The binder covered a mostly β-strand face of an OB domain-containing protein from Methanococcales, together with the adjoining loops and the edge of a helix. This surface mixed hydrophobic side chains with acidic and basic ones. Nothing was measured at the bench: every structure and outcome here came from a computational prediction.

Target sequence: MRIPAKKIPINEITSGEFVETEGQWESNYIVTKTSKQVSRVAIYGIIVSKYTNTAKEFCSVTVEDLTGDIRVSGFKGMAKKLETFKKGDVVLVVGRLRKDLKENIYVFPEIVREVEADEFFLNVFENY

Starting antibody Fv: VH: QVQLQESGPGLVKPSETLSLTCTVSGFDSELDDLHWVRQAPGKGLEWLGVIDDFGQPTYNTPFTSRLTISVDTSKNQFSLKLSSVTAADTAVYYCARGRLPFFEHWGQGTLVTVSS VL: EIVLTQSPDFQSVTPKEKVTITCRASQSVKLLFHWYQQKPDQSPKLLIKHFSALQSGIPSRFSGSGSGTDFTLTINSLEAEDAATYYCQQGNSDPPTFGQGTKLEIK

Predicted complex (target, then binder):
Amino acid sequence: MRIPAKKIPINEITSGEFVETEGQWESNYIVTKTSKQVSRVAIYGIIVSKYTNTAKEFCSVTVEDLTGDIRVSGFKGMAKKLETFKKGDVVLVVGRLRKDLKENIYVFPEIVREVEADEFFLNVFENY
Amino acid sequence: QVQLQESGPGLVKPSETLSLTCTVSGFDSELDDLHWVRQAPGKGLEWLGVIDDFGQPTYNTPFTSRLTISVDTSKNQFSLKLSSVTAADTAVYYCARGRLPFFEHWGQGTLVTVSS
Amino acid sequence: EIVLTQSPDFQSVTPKEKVTITCRASQSVKLLFHWYQQKPDQSPKLLIKHFSALQSGIPSRFSGSGSGTDFTLTINSLEAEDAATYYCQQGNSDPPTFGQGTKLEIK
């Protein structure tokens, strides 16, 4: 079952209350300060840093959207995809929310693609 | 609120090693990278290097042979060592933090004079 | 290394006037372009990130614009407290680099 992705500012994700679901078929979600439940997100942002661990087939980029920043982390095939991006790239990220071992919320991506600067500003200013 | 404080000797003799510490306090958010930037008297800003939250340093090319940036995460303390200094290294030294690639938080700066 | 060239190096201005400072990059810096203010004997202060996004607490008389290689900082109605040196900065290519600075003085 595909849950619609919600276009949402990063600070609404990071300031929300993370809810971990117990069911194998249920998605984790956040409850925003406006009481919306969001499990799958679409964010537009600029890649400001990248970390790669080739031995663990892991890559993480940090994406910043003028309201805040969030890690976008992947393994195996998605890690290789993330490795193709560079600092300064403007991207659309679609994915699900997860929590790392340090209790920080991150995006587990399904789609990451480069977009034009105009698309970034249009979506950031219209929704923020 | 994040606060940054540089400390170290204000006077260093030529050919010796300049050694500075940046202490980070008031931490209420995710760790950002820590950068060192300097400014010679009456001059502009020069980026020296960074240490990321994974402990990996990166140095500006002219400094790669002389500069060491390190971190003691247990104390939230960052160190800068610049060896073989000359009068050209006289500057105010800043530590700075931010979401790469911009610098949101700056220390007060500390003047280091290289003189005999 | 990306060279940032500011213009002018110095400007003496009257309060209430509009002030424009430009910065040209030797190659495209995409959106990773920022402006700082430095008052005498103080640390730099981030004014604008990503060429146009005003930092919290910065007066609305400041604005930024530009694209790729050519960027502008505008102060619409100068206040006496705006006397400072202004620096542009790029973070698109390592190393991060700064412009040489533009010093504004009040007549």
């Amino acid at each position: 079952m595909r849950i619609p992705a919600k276009k949402i500012p990063i600070n609404e994700i990071t300031s929300g209350e993370f809810v971990e679901t117990e069911g194998q078929w249920e998605s984790n979600y956040i409850v925003t300060k406006t009481s919306k439940q969001v499990s799958r997100v679409a964010i537009y942002g600029i890649i400001v840093s990248k970390y790669t661990n080739t031995a663990k087939e892991f890559c993480s980029v940090t994406v910043e959207d003028l309201t805040g920043d969030i890690r976008v982390s992947g393994f195996k095939g998605m890690a290789k995809k993330l490795e193709t991006f560079k600092k300064g790239d403007v991207v659309l990220v679609v994915g699900r929310l997860r929590k790392d071992l340090k209790e920080n919320i991150y995006v587990f991506p399904e789609i990451v693609r480069e977009v034009e600067a105009d698309e970034f500003f249009l979506n950031v200013f219209e929704n923020y | 609120q994040v606060q940054l404080q540089e400390s170290g000797p204000g006077l260093v003799k030529p050919s010796e090693t300049l050694s500075l510490t940046c202490t980070v306090s008031g931490f209420d958010s995710e760790l950002d990278d820590l950068h060192w930037v300097r400014q010679a008297p009456g001059k502009g800003l020069e980026w020296l290097g960074v240490i990321d939250d994974f402990g990996q340093p990166t140095y500006n090319t002219p400094f790669t042979s002389r500069l060491t940036i390190s971190v003691d995460t247990s104390k939230n303390q960052f160190s800068l060592k610049l060896s073989s200094v000359t009068a050209a290294d006289t500057a105010v030294y800043y530590c700075a933090r931010g979401r790469l690639p911009f610098f949101e938080h700056w220390g007060q700066g500390t003047l280091v004079t290289v003189s005999s | 290394e990306i060279v940032l060239t500011q213009s002018p190096d110095f400007q003496s201005v009257t309060p209430k006037e509009k002030v424009t400072i430009t910065c040209r990059a030797s190659q495209s810096v995409k959106l990773l372009f920022h402006w700082y203010q430095q008052k005498p004997d103080q640390s730099p202060k981030l004014l604008i990130k990503h060429f146009s996004a005003l930092q919290s607490g910065i007066p609305s008389r400041f604005s930024g614009s530009g694209s790729g290689t050519d960027f502008t900082l505008t102060i619409n109605s100068l206040e006496a407290e705006d006397a400072a040196t202004y620096y542009c900065q790029q973070g698109n290519s390592d190393p991060p680099t700064f412009g040489q600075g533009t010093k504004l003085e009040i007549k």

Binder residues carry H: for the heavy chain or L: for the light chain, and target residues have no prefix. Numbering is sequential along each chain and follows no antibody scheme. Each mutant was made from, and compared with, the baseline, meaning the best design up to that point.

H:L100R in CDR-H3 with L:G91T in CDR-L3 came out ahead in the prediction. The starting Fv had no reliable placement on the target, whereas this mutant settled with H:R100 against S49 and L:T91 in a backbone hydrogen bond with K87. The arginine also lay near the like-charged R71, a possible source of repulsion. Neither substitution could be credited alone, and both entered the baseline.

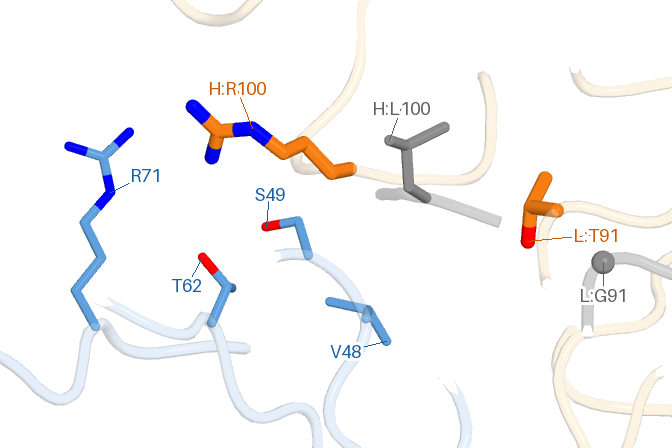
H:L100R and L:G91T with target V48, S49, T62 and R71, showing old side chains in gray, new ones in orange and target residues in blue. Dashes in these pictures mark polar contacts in a single prediction; the text goes by what most predictions agree on, which may be fewer bonds.

L:L31V in CDR-L1 underperformed in silico and was dropped. The leucine had rested against I46 and F121, and with valine the binding mode became uncertain. Valine is also hydrophobic, but it was probably too short to span this patch between strand and helix.

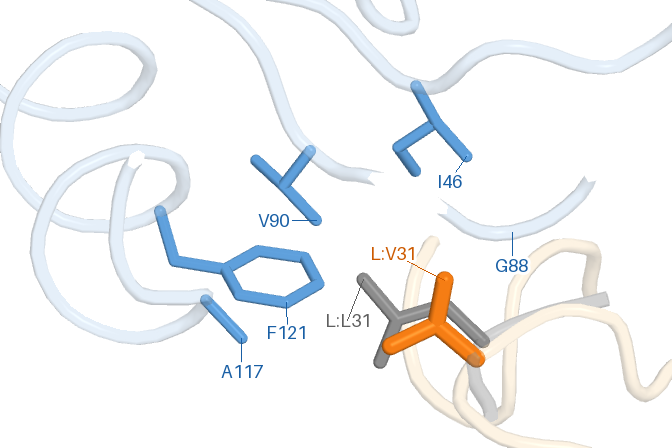
L:L31V with target I46, V90, A117 and F121.

H:R99H in CDR-H3 with L:K30D in CDR-L1 was computed to be strongly unfavorable. H:R99 had formed a salt bridge with D69. L:K30 had formed another with D89, while lying against G88 and hydrogen bonding to the K87 backbone. The mutant could not be placed reliably and was discarded. Losing both ion pairs and bringing a carboxylate toward D89 offered a plausible explanation.

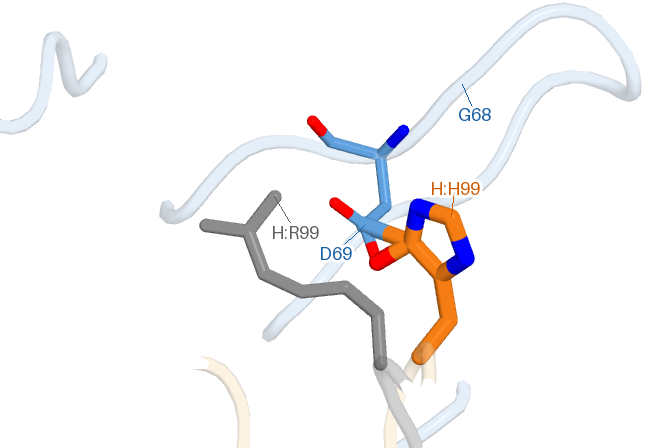
H:R99H with target G68 and D69.

H:R99G with L:F51L in CDR-L2 came out about level in the prediction, and the baseline stayed. Glycine only grazed D69, where arginine had made a salt bridge, and leucine did not maintain the phenylalanine's contact with F121. Both interactions therefore appeared dispensable in this setting. That cast suspicion on L:K30D in the preceding mutant, although histidine and glycine need not behave alike.

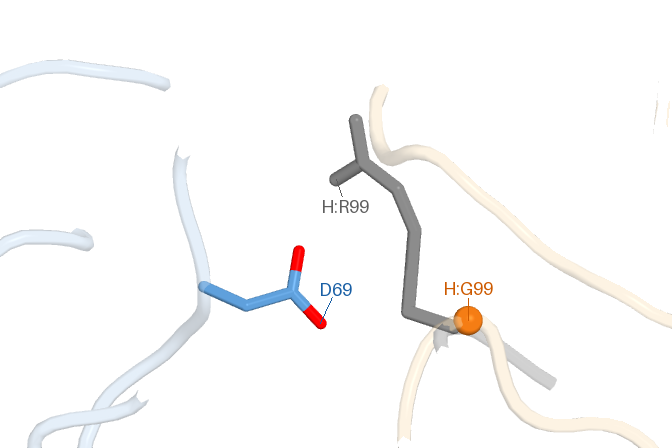
H:R99G with target D69.

The combination of H:D53M, L:K30E, L:T91F and L:D94G was far inferior by the score and was rejected. In the baseline, H:D53 in CDR-H2 had paired with R71, L:K30 with D89, and L:D94 in CDR-L3 with K87, which also shared a backbone hydrogen bond with L:T91. No dependable complex emerged for the mutant. Removing two complementary charges and reversing a third probably mattered, and the bulky phenylalanine may have contributed.

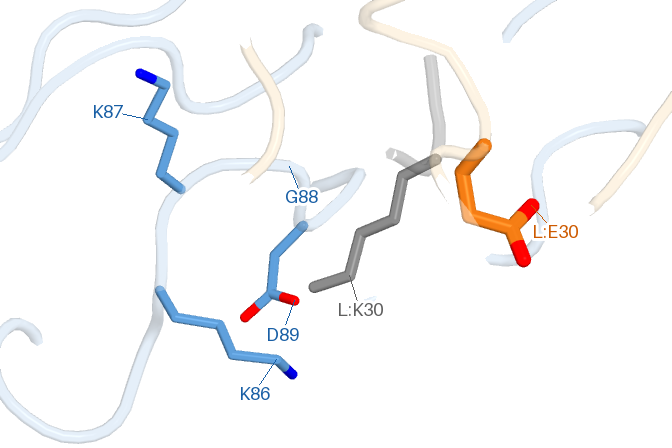
L:K30E with target K86, K87, G88 and D89.

Together, H:F102E, L:L31F, L:A53S and L:N92P came out far behind in the prediction and were set aside. H:F102 in CDR-H3 had lain against E64, L:L31 against I46 and F121, and L:A53 in CDR-L2 against L66, while L:N92 had brushed K87 and G88. The mutant's placement was uncertain. Repulsion between the new glutamate and E64, crowding by the new ring, or distortion of CDR-L3 by proline could each have been responsible.

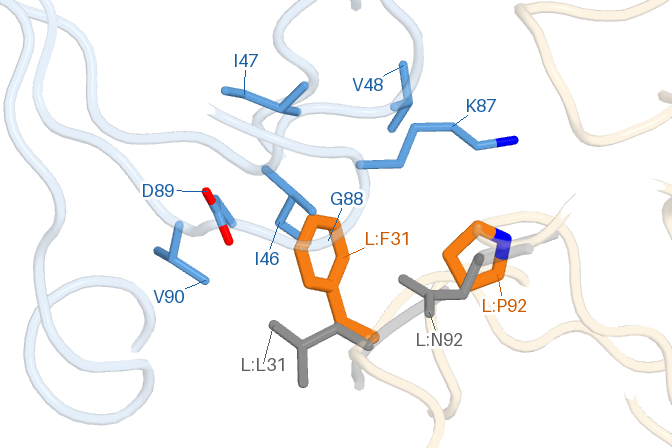
L:L31F and L:N92P laid onto the earlier design's pose, with target I46, V48, K87, G88 and V90.

H:R100Y was computed to be unfavorable, so arginine stayed. Arginine had contacted S49 near R71, whereas tyrosine lay across V48, T62 and D69 and hydrogen bonded to D69. These contacts looked reasonable and did not explain the result.

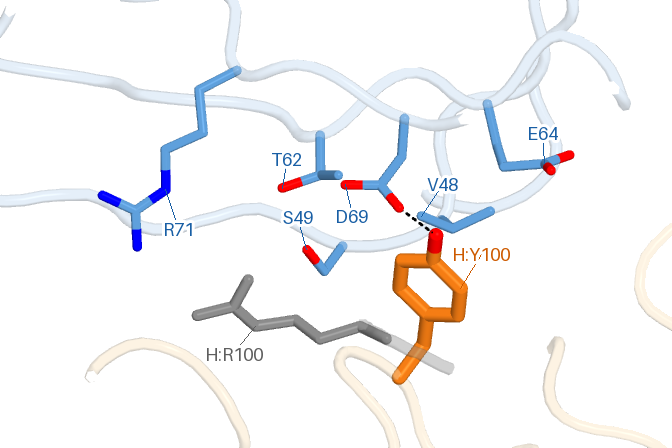
H:R100Y with target V48, S49, T62, D69 and R71.

L:L32I in CDR-L1 underperformed in silico by a wide margin and was not kept. Leucine had fitted against I46, K87 and G88, but its isomer left the Fv without a well-defined position. Isoleucine branches closer to the backbone, so the result suggested that this site depended on shape as well as hydrophobicity.

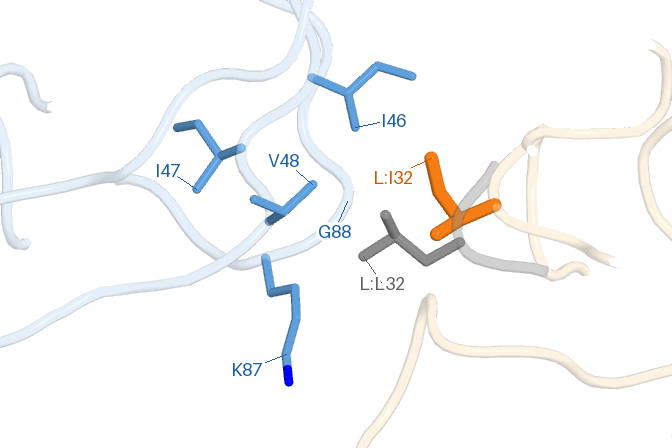
L:L32I with target I46, V48, K87 and G88.

H:R100H was superior by the score and became the baseline. Histidine exchanged the S49 contact for one with V48 and a hydrogen bond to D69. Being mostly neutral, it may have eased repulsion from R71. Tyrosine had offered similar features and fallen behind, however, so the smaller ring perhaps fitted better.

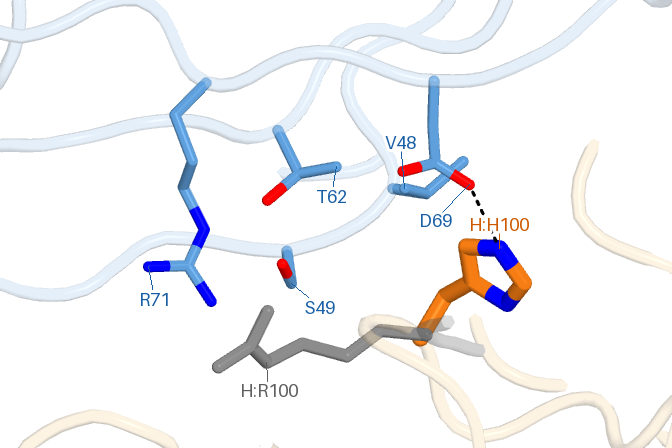
H:R100H with target V48, S49, D69 and R71.

A mutant carrying H:E30T, H:F54Y, H:H100R and L:N92V outperformed the baseline in silico, and all four substitutions were carried forward. The restored arginine sat differently from before. It kept histidine's contact with V48 and formed salt bridges with E64 and D69, acidic partners suited to its charge.

In CDR-H1, H:T30 lightly touched N104, where glutamate had found no consistent partner. In CDR-H2, H:Y54 retained the contact with Y51 but gave up those with F58 and R71. L:V92 skimmed K87 but no longer G88, and L:L32 gained contact with V48. The new salt bridges may have helped, but their share of the gain was not isolated.

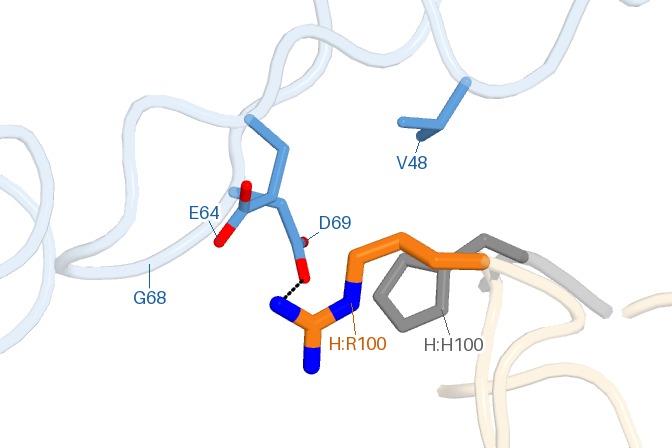
H:H100R with target V48, E64, G68 and D69.

The set H:R99K, H:R100F, L:F51V and L:A53S came out behind in the prediction and was discarded. H:K99 kept the positive charge but lost the arginine's contacts with D69 and R71. H:F100 lay against V48, T62 and D69 but could form no salt bridges. L:V51 lost touch with F121, while L:S53 still met L66. Elsewhere, H:D53 lost its links to R71 and K102, and H:F102 left E64, suggesting a broader loosening of the heavy chain's fit.

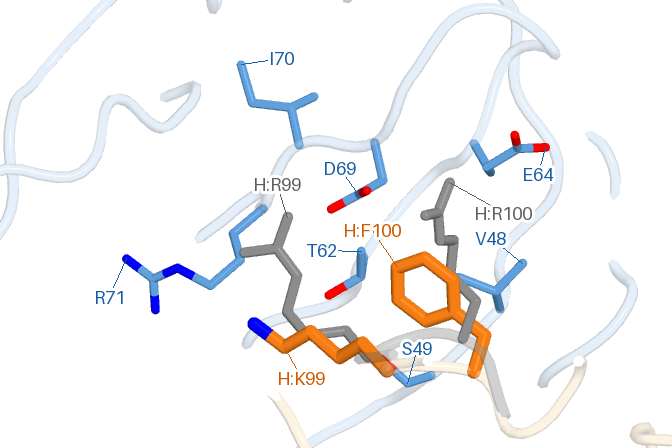
H:R100F and H:R99K with target V48, T62, E64, D69 and R71.

H:P101G in CDR-H3 with L:A53V was computed to be roughly neutral and was not adopted. Glycine gave up proline's marginal contact with V48, and L:L32 also lost V48. Valine sat against L66 as alanine had. Both positions seemed to allow some variation.

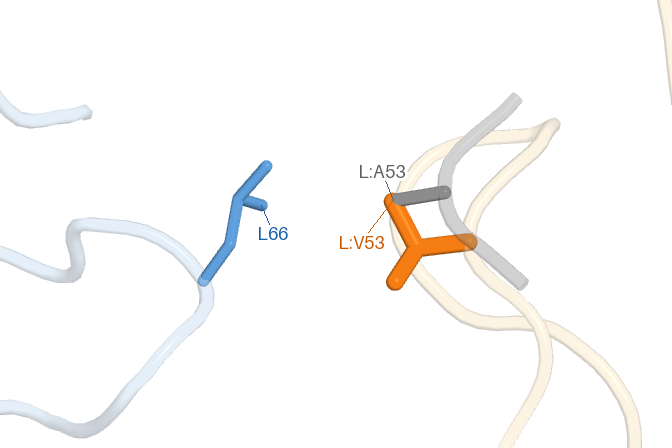
L:A53V with target L66.

Combining H:S29I, H:P101G, H:F102Y and L:F51I was computed to be favorable, and this mutant became the baseline. H:Y102 preserved the ring's contact with E64 and added a hydrogen bond, consistent with a hydroxyl meeting a carboxylate. H:I29, like the serine before it, made no persistent contact. H:G101 and L:I51 gave up the contacts with V48 and F121, respectively.

Elsewhere, H:T30 gained a backbone hydrogen bond to K102, H:L31 reached N104, and H:R99 settled against D69. H:R100 and L:L32 lost V48, and L:K49 lost a salt bridge with E64. The tyrosine was a plausible contributor, but so was the closer engagement of CDR-H1.

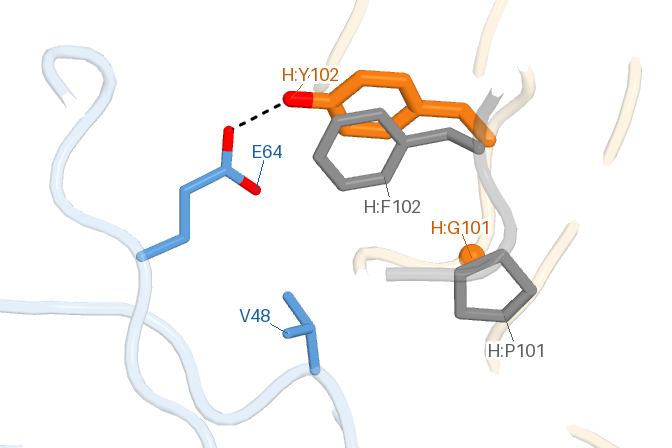
H:F102Y and H:P101G with target V48 and E64.

H:Y54D with H:Y102Q was far inferior by the score and was rejected. H:Y54 had rested on Y51 and R71 and hydrogen bonded to R71, whereas aspartate merely grazed K102. Glutamine kept a hydrogen bond to E64 but lacked the ring's packing. The H:D53 salt bridge to R71 disappeared, as did the H:T30 bond to K102 and the H:L31 contact with N104. Regained contacts of H:R100 with V48, L:L32 with I46 and L:K49 with E64 did not compensate. One or both rings probably helped to seat the heavy-chain loops.

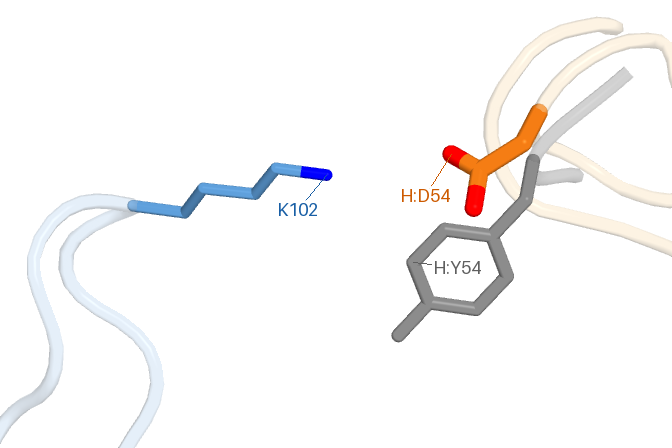
H:Y54D with target K102, with the old binder laid onto the new pose.

The best design overall was the baseline that carried H:S29I, H:E30T, H:F54Y, H:L100R, H:P101G, H:F102Y, L:F51I, L:G91T and L:N92V. It came out far ahead of the starting Fv in the prediction, and its interface was modelled with confidence.

Final sequence: VH: QVQLQESGPGLVKPSETLSLTCTVSGFDITLDDLHWVRQAPGKGLEWLGVIDDYGQPTYNTPFTSRLTISVDTSKNQFSLKLSSVTAADTAVYYCARGRRGYFEHWGQGTLVTVSS VL: EIVLTQSPDFQSVTPKEKVTITCRASQSVKLLFHWYQQKPDQSPKLLIKHISALQSGIPSRFSGSGSGTDFTLTINSLEAEDAATYYCQQTVSDPPTFGQGTKLEIK

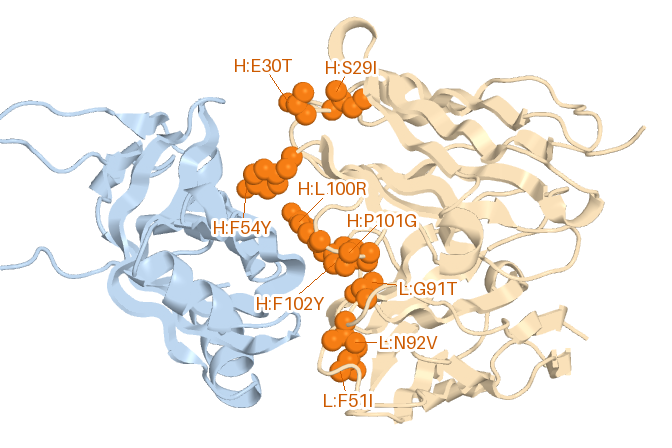
The whole final complex, with the target in pale blue, the binder in pale orange and side chains that differ from the start as orange spheres.

On the light chain, the predictions favored leucine at L:31, against I46, A117 and F121, and at L:32, beside K87 and G88. These positions had the most direct evidence, since a single β-branched replacement at either unsettled the modelled complex. L:H50 also covered I46, E64 and L66, but was never varied.

The favored designs also matched the target's charges, with L:K30 facing D89, L:D94 facing K87, H:D53 facing R71, and H:R100 reaching E64 and D69. Histidine was preferred at H:100 in the background where arginine sat near R71. In the best design, tyrosines at H:54 and H:102 combined packing with hydrogen bonds to R71 and E64, respectively. Most of these assignments rested on combined substitutions and were less certain. H:101, L:51 and L:53 appeared more permissive, as did H:99 in one background.

The predictions disfavored reshaping the CDR-L1 leucines and placing a six-membered aromatic ring at H:100. They also ran against combinations that put acidic side chains opposite D89 or E64, removed several salt bridges, or replaced the tyrosines at H:54 and H:102 with smaller polar residues.